# A helical minibinder against a DUF1795 protein

The target was a DUF1795 domain-containing protein from Actinomycetes. Its site centred on two loops that mixed exposed hydrophobic side chains with positive charges.

Target sequence: MTDPNVPETPWRQVEKPEYGYSVWVPSHWAERPPNLKNSPWETARFAEPDDRRHSVIVFRNPVFRSQTPLEHAESIRESLTSAGFAEFELTETTVASRPGARIDCVRRDAGRVWAVREYLVHTGEAVLCLGLGSAAPDEDDALFDELAARWEVTAA

Starting binder, 81 residues: MTLKELFTYPEAQEERAFFLKYKPKYLKMLNDLIEKIEAEKDGEEIEDLTEQFFSTAKSFKSFTKDFVRVLKKLKKKYEAQ

A model of the two together, with the target as the first chain:
Amino acid sequence: MTDPNVPETPWRQVEKPEYGYSVWVPSHWAERPPNLKNSPWETARFAEPDDRRHSVIVFRNPVFRSQTPLEHAESIRESLTSAGFAEFELTETTVASRPGARIDCVRRDAGRVWAVREYLVHTGEAVLCLGLGSAAPDEDDALFDELAARWEVTAA
Amino acid sequence: MTLKELFTYPEAQEERAFFLKYKPKYLKMLNDLIEKIEAEKDGEEIEDLTEQFFSTAKSFKSFTKDFVRVLKKLKKKYEAQ
């Protein structure tokens, strides 16, 4: 139940038809170019302009096996483990109106936490991944739920 | 069991086909980055392209390791029959 004296957060749609998806983000968030130094499969980044608390990164990986999204998530767990992430939970889920998988994990360094929630879905030509990151995971579950609920996949 | 023998099994043939389908795409990405680096004159841009090359090469390394892992799993499976 919302407080009637607090305005709702406005959302804006960012369409990526060349990659077969669209995202909705809070209107004040800025889009950043993909960071190909992190991954060749990044397509876009979104974050607050002056705050490093949140990260949204969408990946499109055209290199995928004939496997379930959950099986693909297991391979991603191995890669994230090598990057220092731990405390994994992998679940089957529905996202963008199709079968998918969800990965939850954290990276801890010197008392700081970086929590990651990733959603994966398959299309006919690629795996799409919505990567959500937060330095304050206890406060951001509802935000991540809203980001995931608004993610649209338009590729077949 | 040798790879020649392993590749008589349909499941292994499919894994080989998947690897051969995507290997050229990775090689093209890496070659294109090398060409961009060779053509670039700005030192900061060269450093950025170099890190993109390393990221792409890391992805290709993982792709190849996954192929080997799956082949070893299949080899075990068929040797147990």

The binder's second and third helices lay across target residues Leu36 to Trp41 and Pro62 to Arg65. Every structure and effect described here came from computer prediction of the interface, not from measurement. Each round made substitutions in the best binder so far, called the reference.

## The third helix and the Lys37 loop

Round 1 changed Asp48 to Trp and Ser55 to Phe. Asp48 had formed a salt bridge with target Lys37, and Ser55 had hydrogen-bonded to the target backbone from Leu36 to Ser39. The variant was predicted to bind worse, and it could not be placed reliably. Two bulky rings probably fitted poorly where small polar groups had met the loop.

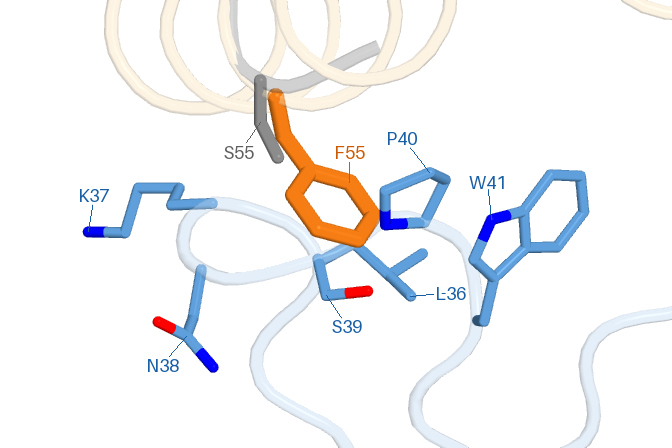
Ser55 to Phe, overlaid on the reference pose beside target Leu36 to Trp41, with the old side chain gray, the new one orange and target residues blue. These views use one predicted model apiece and draw its polar contacts as dashes; the text counts only contacts that most of the models share.

Round 2 combined Tyr26 to Phe, Glu51 to Gly and Ser55 to Asn. Tyr26 had rested on target Trp41 and Val63, and the other two against target Lys37. The predicted outcome was a loss of affinity. No dependable pose emerged; glycine may have loosened the helix, or asparagine may have spoiled serine's backbone hydrogen bonds.

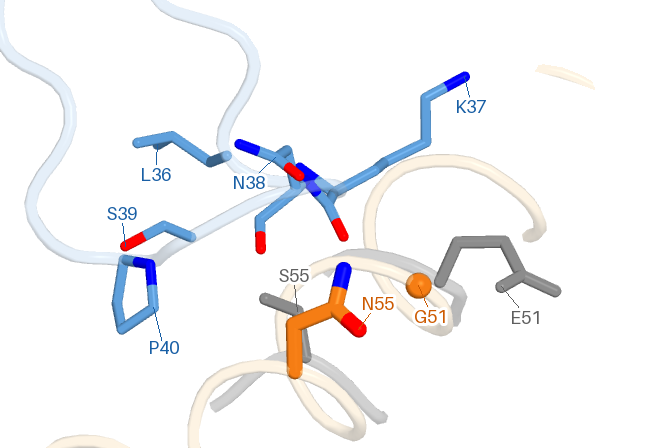
Ser55 to Asn and Glu51 to Gly, overlaid on the reference pose beside target Leu36 to Pro40.

Round 3 changed Glu51 to Tyr and Phe63 to Asp, at positions that had touched target Lys37 and Val63, respectively. Modelled binding was weaker than in the reference, with the placement uncertain. Putting a carboxylate against a valine was a plausible cost, though the tyrosine may also have contributed.

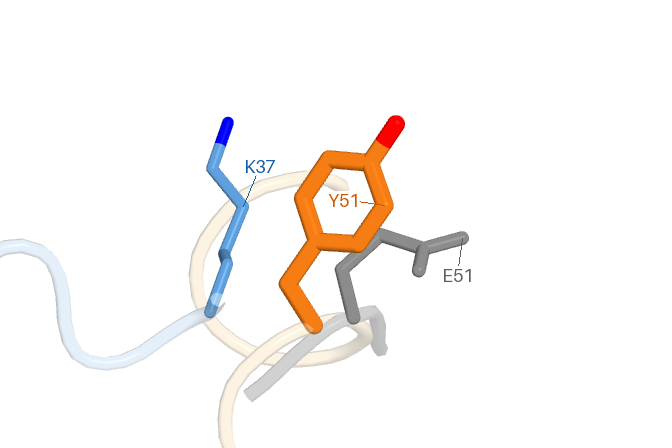
Glu51 to Tyr, overlaid on the reference pose beside target Lys37.

## Around target Val63 and Arg65

Round 4 made three substitutions: Glu15 to Arg, Phe63 to Leu and Asp66 to Gln. Both acids had paired with target Arg65, while Phe63 had covered target Val63. The result was poorer predicted binding, without a settled pose. Removing both partners of target Arg65 and adding a positive charge nearby probably turned attraction into repulsion.

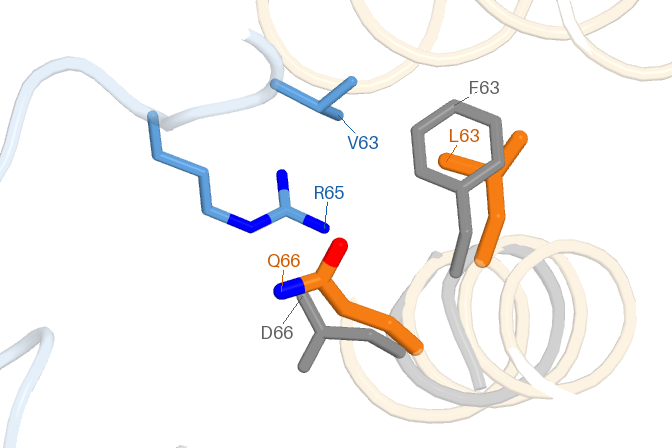
Asp66 to Gln and Phe63 to Leu, overlaid on the reference pose beside target Val63 and Arg65.

Round 5 changed Glu15 to Met, Phe18 to Tyr and Tyr26 to Arg. These second-helix residues had respectively contacted target Arg65, Val63 to Arg65, and Trp41 with Val63. With all three in place, predicted binding was weaker than for the reference. The geometry was unresolved, but a lost salt bridge and a charge on a hydrophobic patch were likely liabilities.

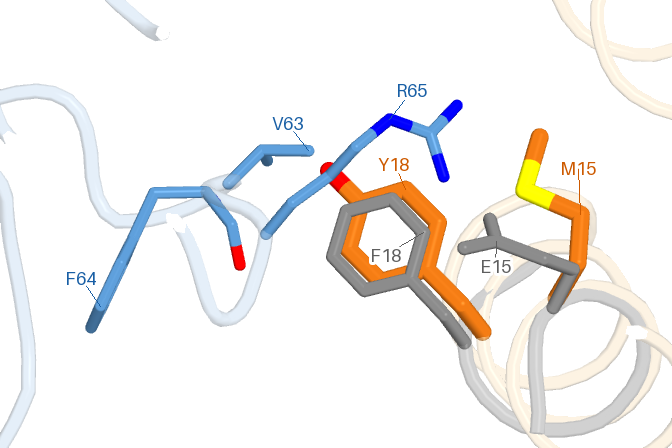
Phe18 to Tyr and Glu15 to Met, overlaid on the reference pose beside target Val63, Phe64 and Arg65.

Round 6 changed Phe18 to His and Asp48 to Glu. Phe18 had lain along target Val63 to Arg65, and Asp48 had paired with target Lys37. Predicted affinity turned out far higher, and this variant became the reference.

His18 hydrogen-bonded to the backbone of target Val63 and touched target Phe64 and Glu125, while Glu48 kept the salt bridge. The binder also shifted: its Glu15 traded the salt bridge with target Arg65 for a backbone hydrogen bond and packing against that loop, and its Tyr22 lost a hydrogen bond to target Pro62 and contact with target Val63. A ring able to hydrogen-bond may have suited the exposed backbone, and the longer acid may have accommodated the shift, but neither substitution was tested alone.

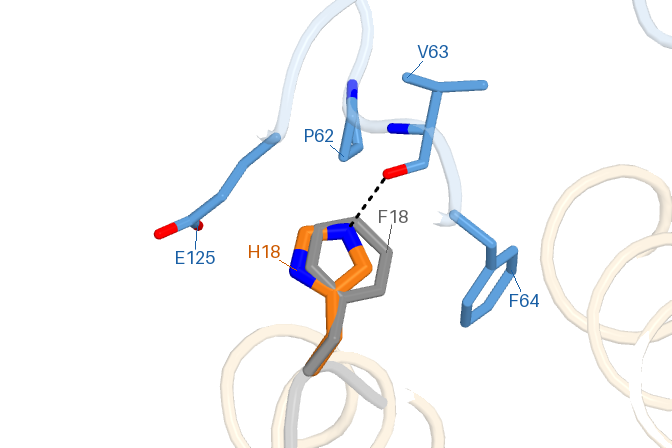
Phe18 to His beside target Pro62, Val63, Phe64 and Glu125, with the earlier binder overlaid on the variant's pose.

## From target Leu36 to Trp41

Round 7, carrying His18 and Glu48 forward, changed Gln52 to Ile and Ser55 to Asn. Both had contacted target Leu36 and Lys37, with the serine bonding to the Leu36 backbone. The variant was predicted to bind far worse and had no reliable pose. As in the earlier substitutions of Ser55, there may have been too little room for a larger side chain.

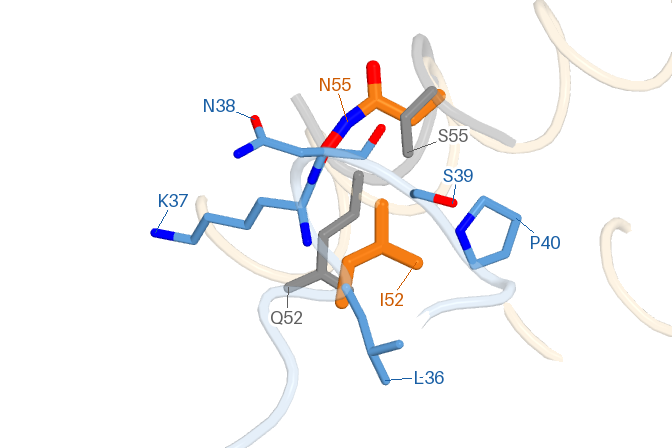
Ser55 to Asn and Gln52 to Ile beside target Leu36 to Pro40.

Round 8 changed Glu14 to Asp, Tyr26 to Phe and Glu48 back to Asp. The glutamates had paired with target Arg65 and Lys37, and Tyr26 had hydrogen-bonded to target Trp41. The prediction was a large loss of affinity, with no clear placement. Although each change was conservative, shortening two acids and deleting a hydroxyl could have weakened polar contacts across the site.

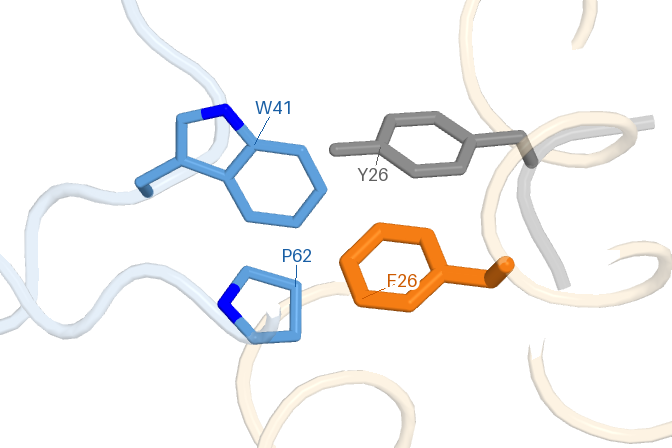
Tyr26 to Phe beside target Trp41 and Pro62.

## Target Phe64 and the neighbouring helix

Round 9 changed Met29 to Phe, Asp66 to Asn and Arg69 to Gln. Met29 had touched target Trp41; Asp66 had lain against target Phe64 and hydrogen-bonded to target Gln67 and Ser75; Arg69 had engaged target Ser75 and Glu78. Modelled binding was weaker than in the reference. Phe29 reached target Pro40 and Trp41, but Asn66 lost the hydrogen bond to target Gln67, and Gln69 made no lasting contact. Those polar losses probably outweighed any added packing.

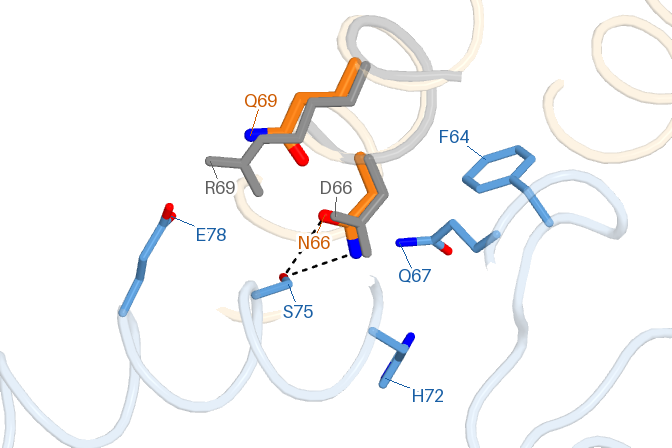
Asp66 to Asn and Arg69 to Gln beside target Phe64, Gln67, His72, Ser75 and Glu78.

Round 10 changed Glu14 to Leu and Arg69 to Met, replacing the salt-bridge partners of target Arg65 and Glu78. The upshot was far poorer predicted binding. No trustworthy pose remained, perhaps because each helix had lost a charged anchor that a hydrophobic side chain could not replace.

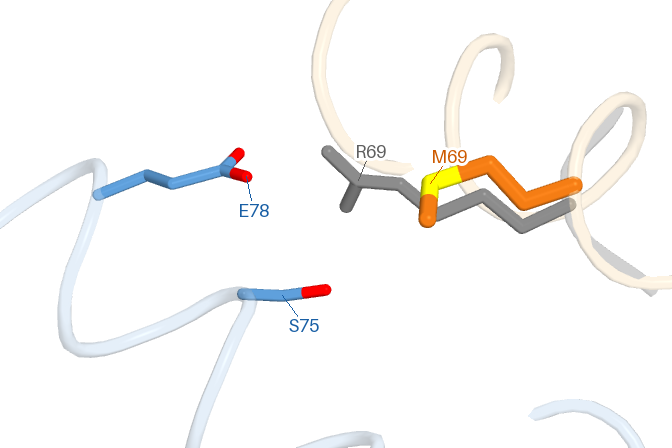
Arg69 to Met, overlaid on the reference pose beside target Ser75 and Glu78.

Round 11 changed Lys65 to Asn and Asp66 to His. Lys65 had paired with target Glu78, and Asp66 had bonded to target Gln67 and Ser75. With these in place, predicted binding was far weaker than for the reference. Asn65 found no steady partner, and His66 bonded instead to the backbone of target Arg65. Binder Glu15 lost its backbone bonds to that loop while regaining its salt bridge, suggesting that the disturbance had spread to the second helix.

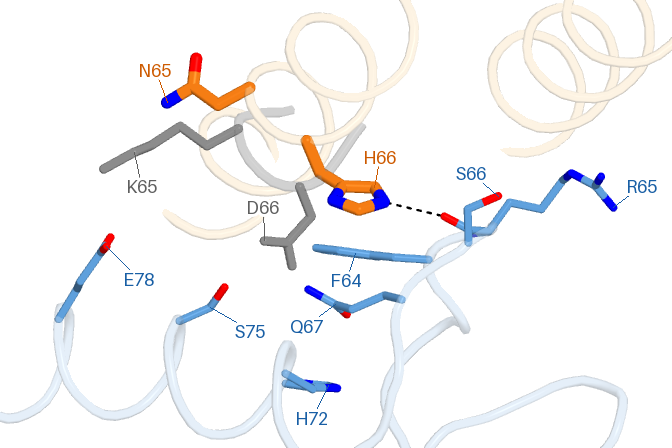
Asp66 to His and Lys65 to Asn beside target Phe64 to Gln67, His72, Ser75 and Glu78.

Round 12 changed Phe63 to Leu and Arg69 to Tyr. Phe63 had sat against target Pro62 and Phe64, and Arg69 had reached target Ser75 and Glu78. Computed affinity turned out far lower, and the pose was undetermined. Reduced hydrophobic coverage and a missing positive charge could both have mattered.

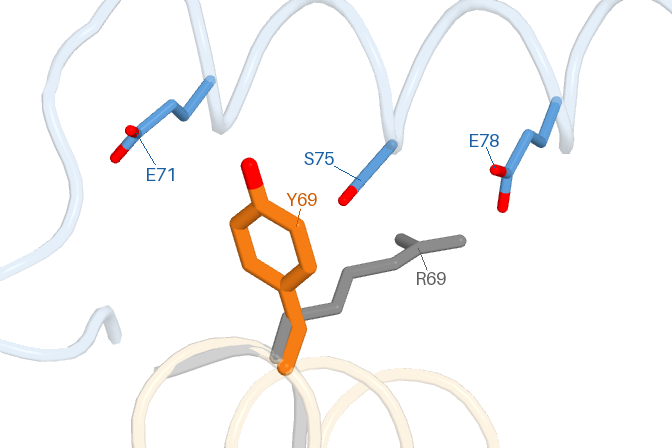
Arg69 to Tyr, overlaid on the reference pose beside target Glu71, Ser75 and Glu78.

Round 13 changed Arg69 to Lys and Leu74 to Met. Arg69 had held target Ser75 and Glu78, whereas Leu74 had only grazed target Ser66. The variant was predicted to bind about as well, and the reference was kept. Lys69 preserved the salt bridge without the hydrogen bond, and Met74 made no consistent contact. Charge therefore seemed the more important feature at binder position 69.

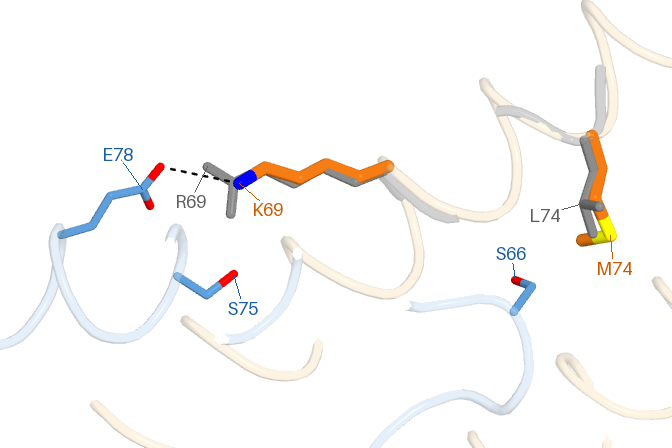
Arg69 to Lys and Leu74 to Met beside target Ser66, Ser75 and Glu78.

Round 14 changed Phe63 to Asn and Val70 to Leu. Both had packed against target Phe64, and Phe63 also against target Pro62. The predicted outcome was a large loss of affinity, with no convincing placement. A small amide probably could not replace the aromatic surface, and leucine may have crowded the target's ring.

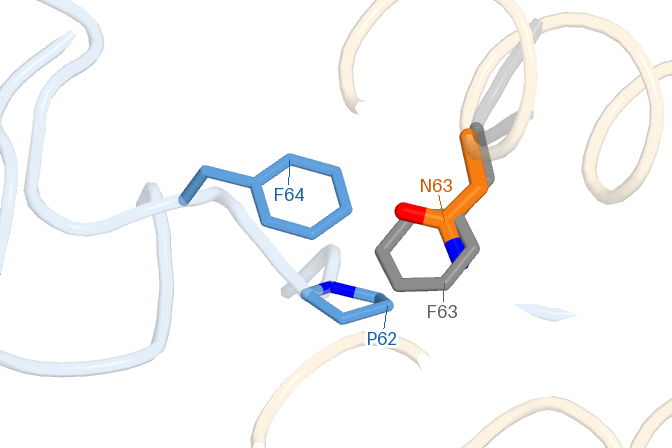
Phe63 to Asn, overlaid on the reference pose beside target Pro62 and Phe64.

## Between target Trp41 and Asn61

Round 15 changed Ser59 to Tyr and Arg69 to Lys. Ser59 had touched target Pro40 and hydrogen-bonded to target Trp41, while Arg69 had engaged target Ser75 and Glu78. Modelled binding was far weaker than in the reference. The binder adopted a different pose, with Tyr59 against target Trp41 and Asn61 to Val63, hydrogen-bonding to that asparagine, and Lys69 disengaged. Since lysine had been tolerated in round 13, the bulky tyrosine was the likelier cause.

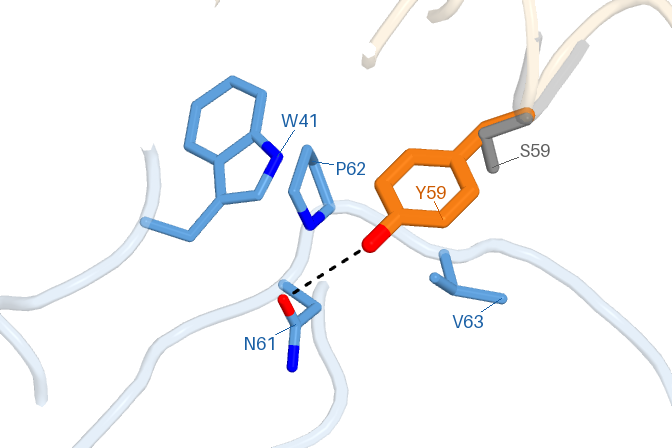
Ser59 to Tyr beside target Trp41, Asn61, Pro62 and Val63, with the earlier binder overlaid on the variant's pose.

Round 16 changed Glu11 to Gln, Tyr22 to Met and Ser59 to Glu. Glu11 had hydrogen-bonded to target Ser66, Tyr22 had rested on target Trp41 and Pro62, and Ser59 had met target Pro40 and Trp41. The result was improved predicted binding, and the variant became the reference.

Gln11 had no stable contact, Met22 kept the tyrosine's packing partners, and Glu59 lay along target Pro40 and Trp41 while hydrogen-bonding to target Asn61. Binder Tyr26 also gained contact with target Pro62. Glutamate's flexible chain may have reached the asparagine without displacing the binder, although the gain could not be assigned to any one substitution.

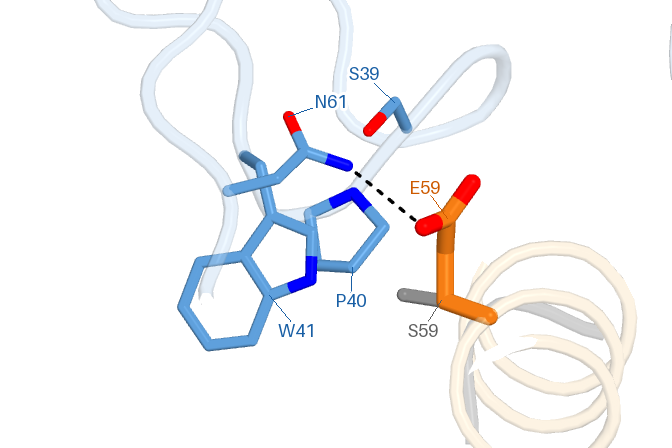
Ser59 to Glu beside target Ser39, Pro40, Trp41 and Asn61.

## The interface as a whole

The best design came from round 16 and was predicted to bind far better than the start. It carried His18 and Glu48 from round 6, together with Gln11, Met22 and Glu59.

Final sequence: MTLKELFTYPQAQEERAHFLKMKPKYLKMLNDLIEKIEAEKDGEEIEELTEQFFSTAKEFKSFTKDFVRVLKKLKKKYEAQ

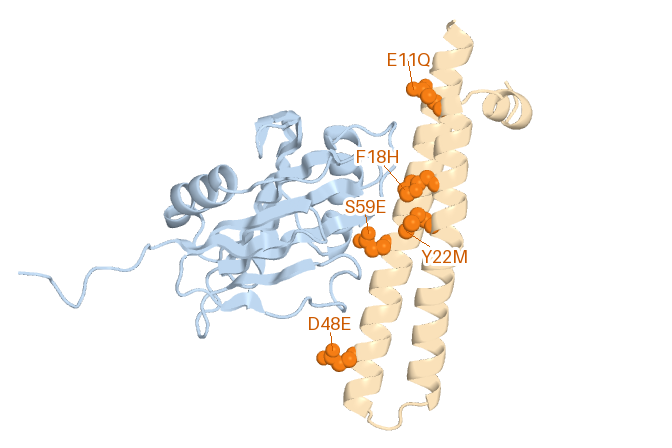
The final complex, with the target pale blue, the binder pale orange and side chains that differ from the start as orange spheres.

The predictions favored a hydrophobic centre, with binder Met22, Tyr26 and Met29 around target Trp41, and binder Phe63 and Val70 against target Phe64. Beside it, they favored hydrogen-bonding side chains sized to the available space: histidine at binder position 18 and a small serine at 55 for the target backbone, glutamate at 15 and 59, and aspartate at 66. At the rim, they preferred complementary charges, with binder Glu14 and Glu48 facing target Arg65 and Lys37, and binder Lys65 plus arginine or lysine at 69 facing target Glu78.

Because the substitutions came in groups, these preferences remained inferences. The changes to avoid, on the predictions, were enlarging binder position 55, placing a bulky ring at 59, removing the ring at 63, and shortening or neutralizing the binder's charged anchors.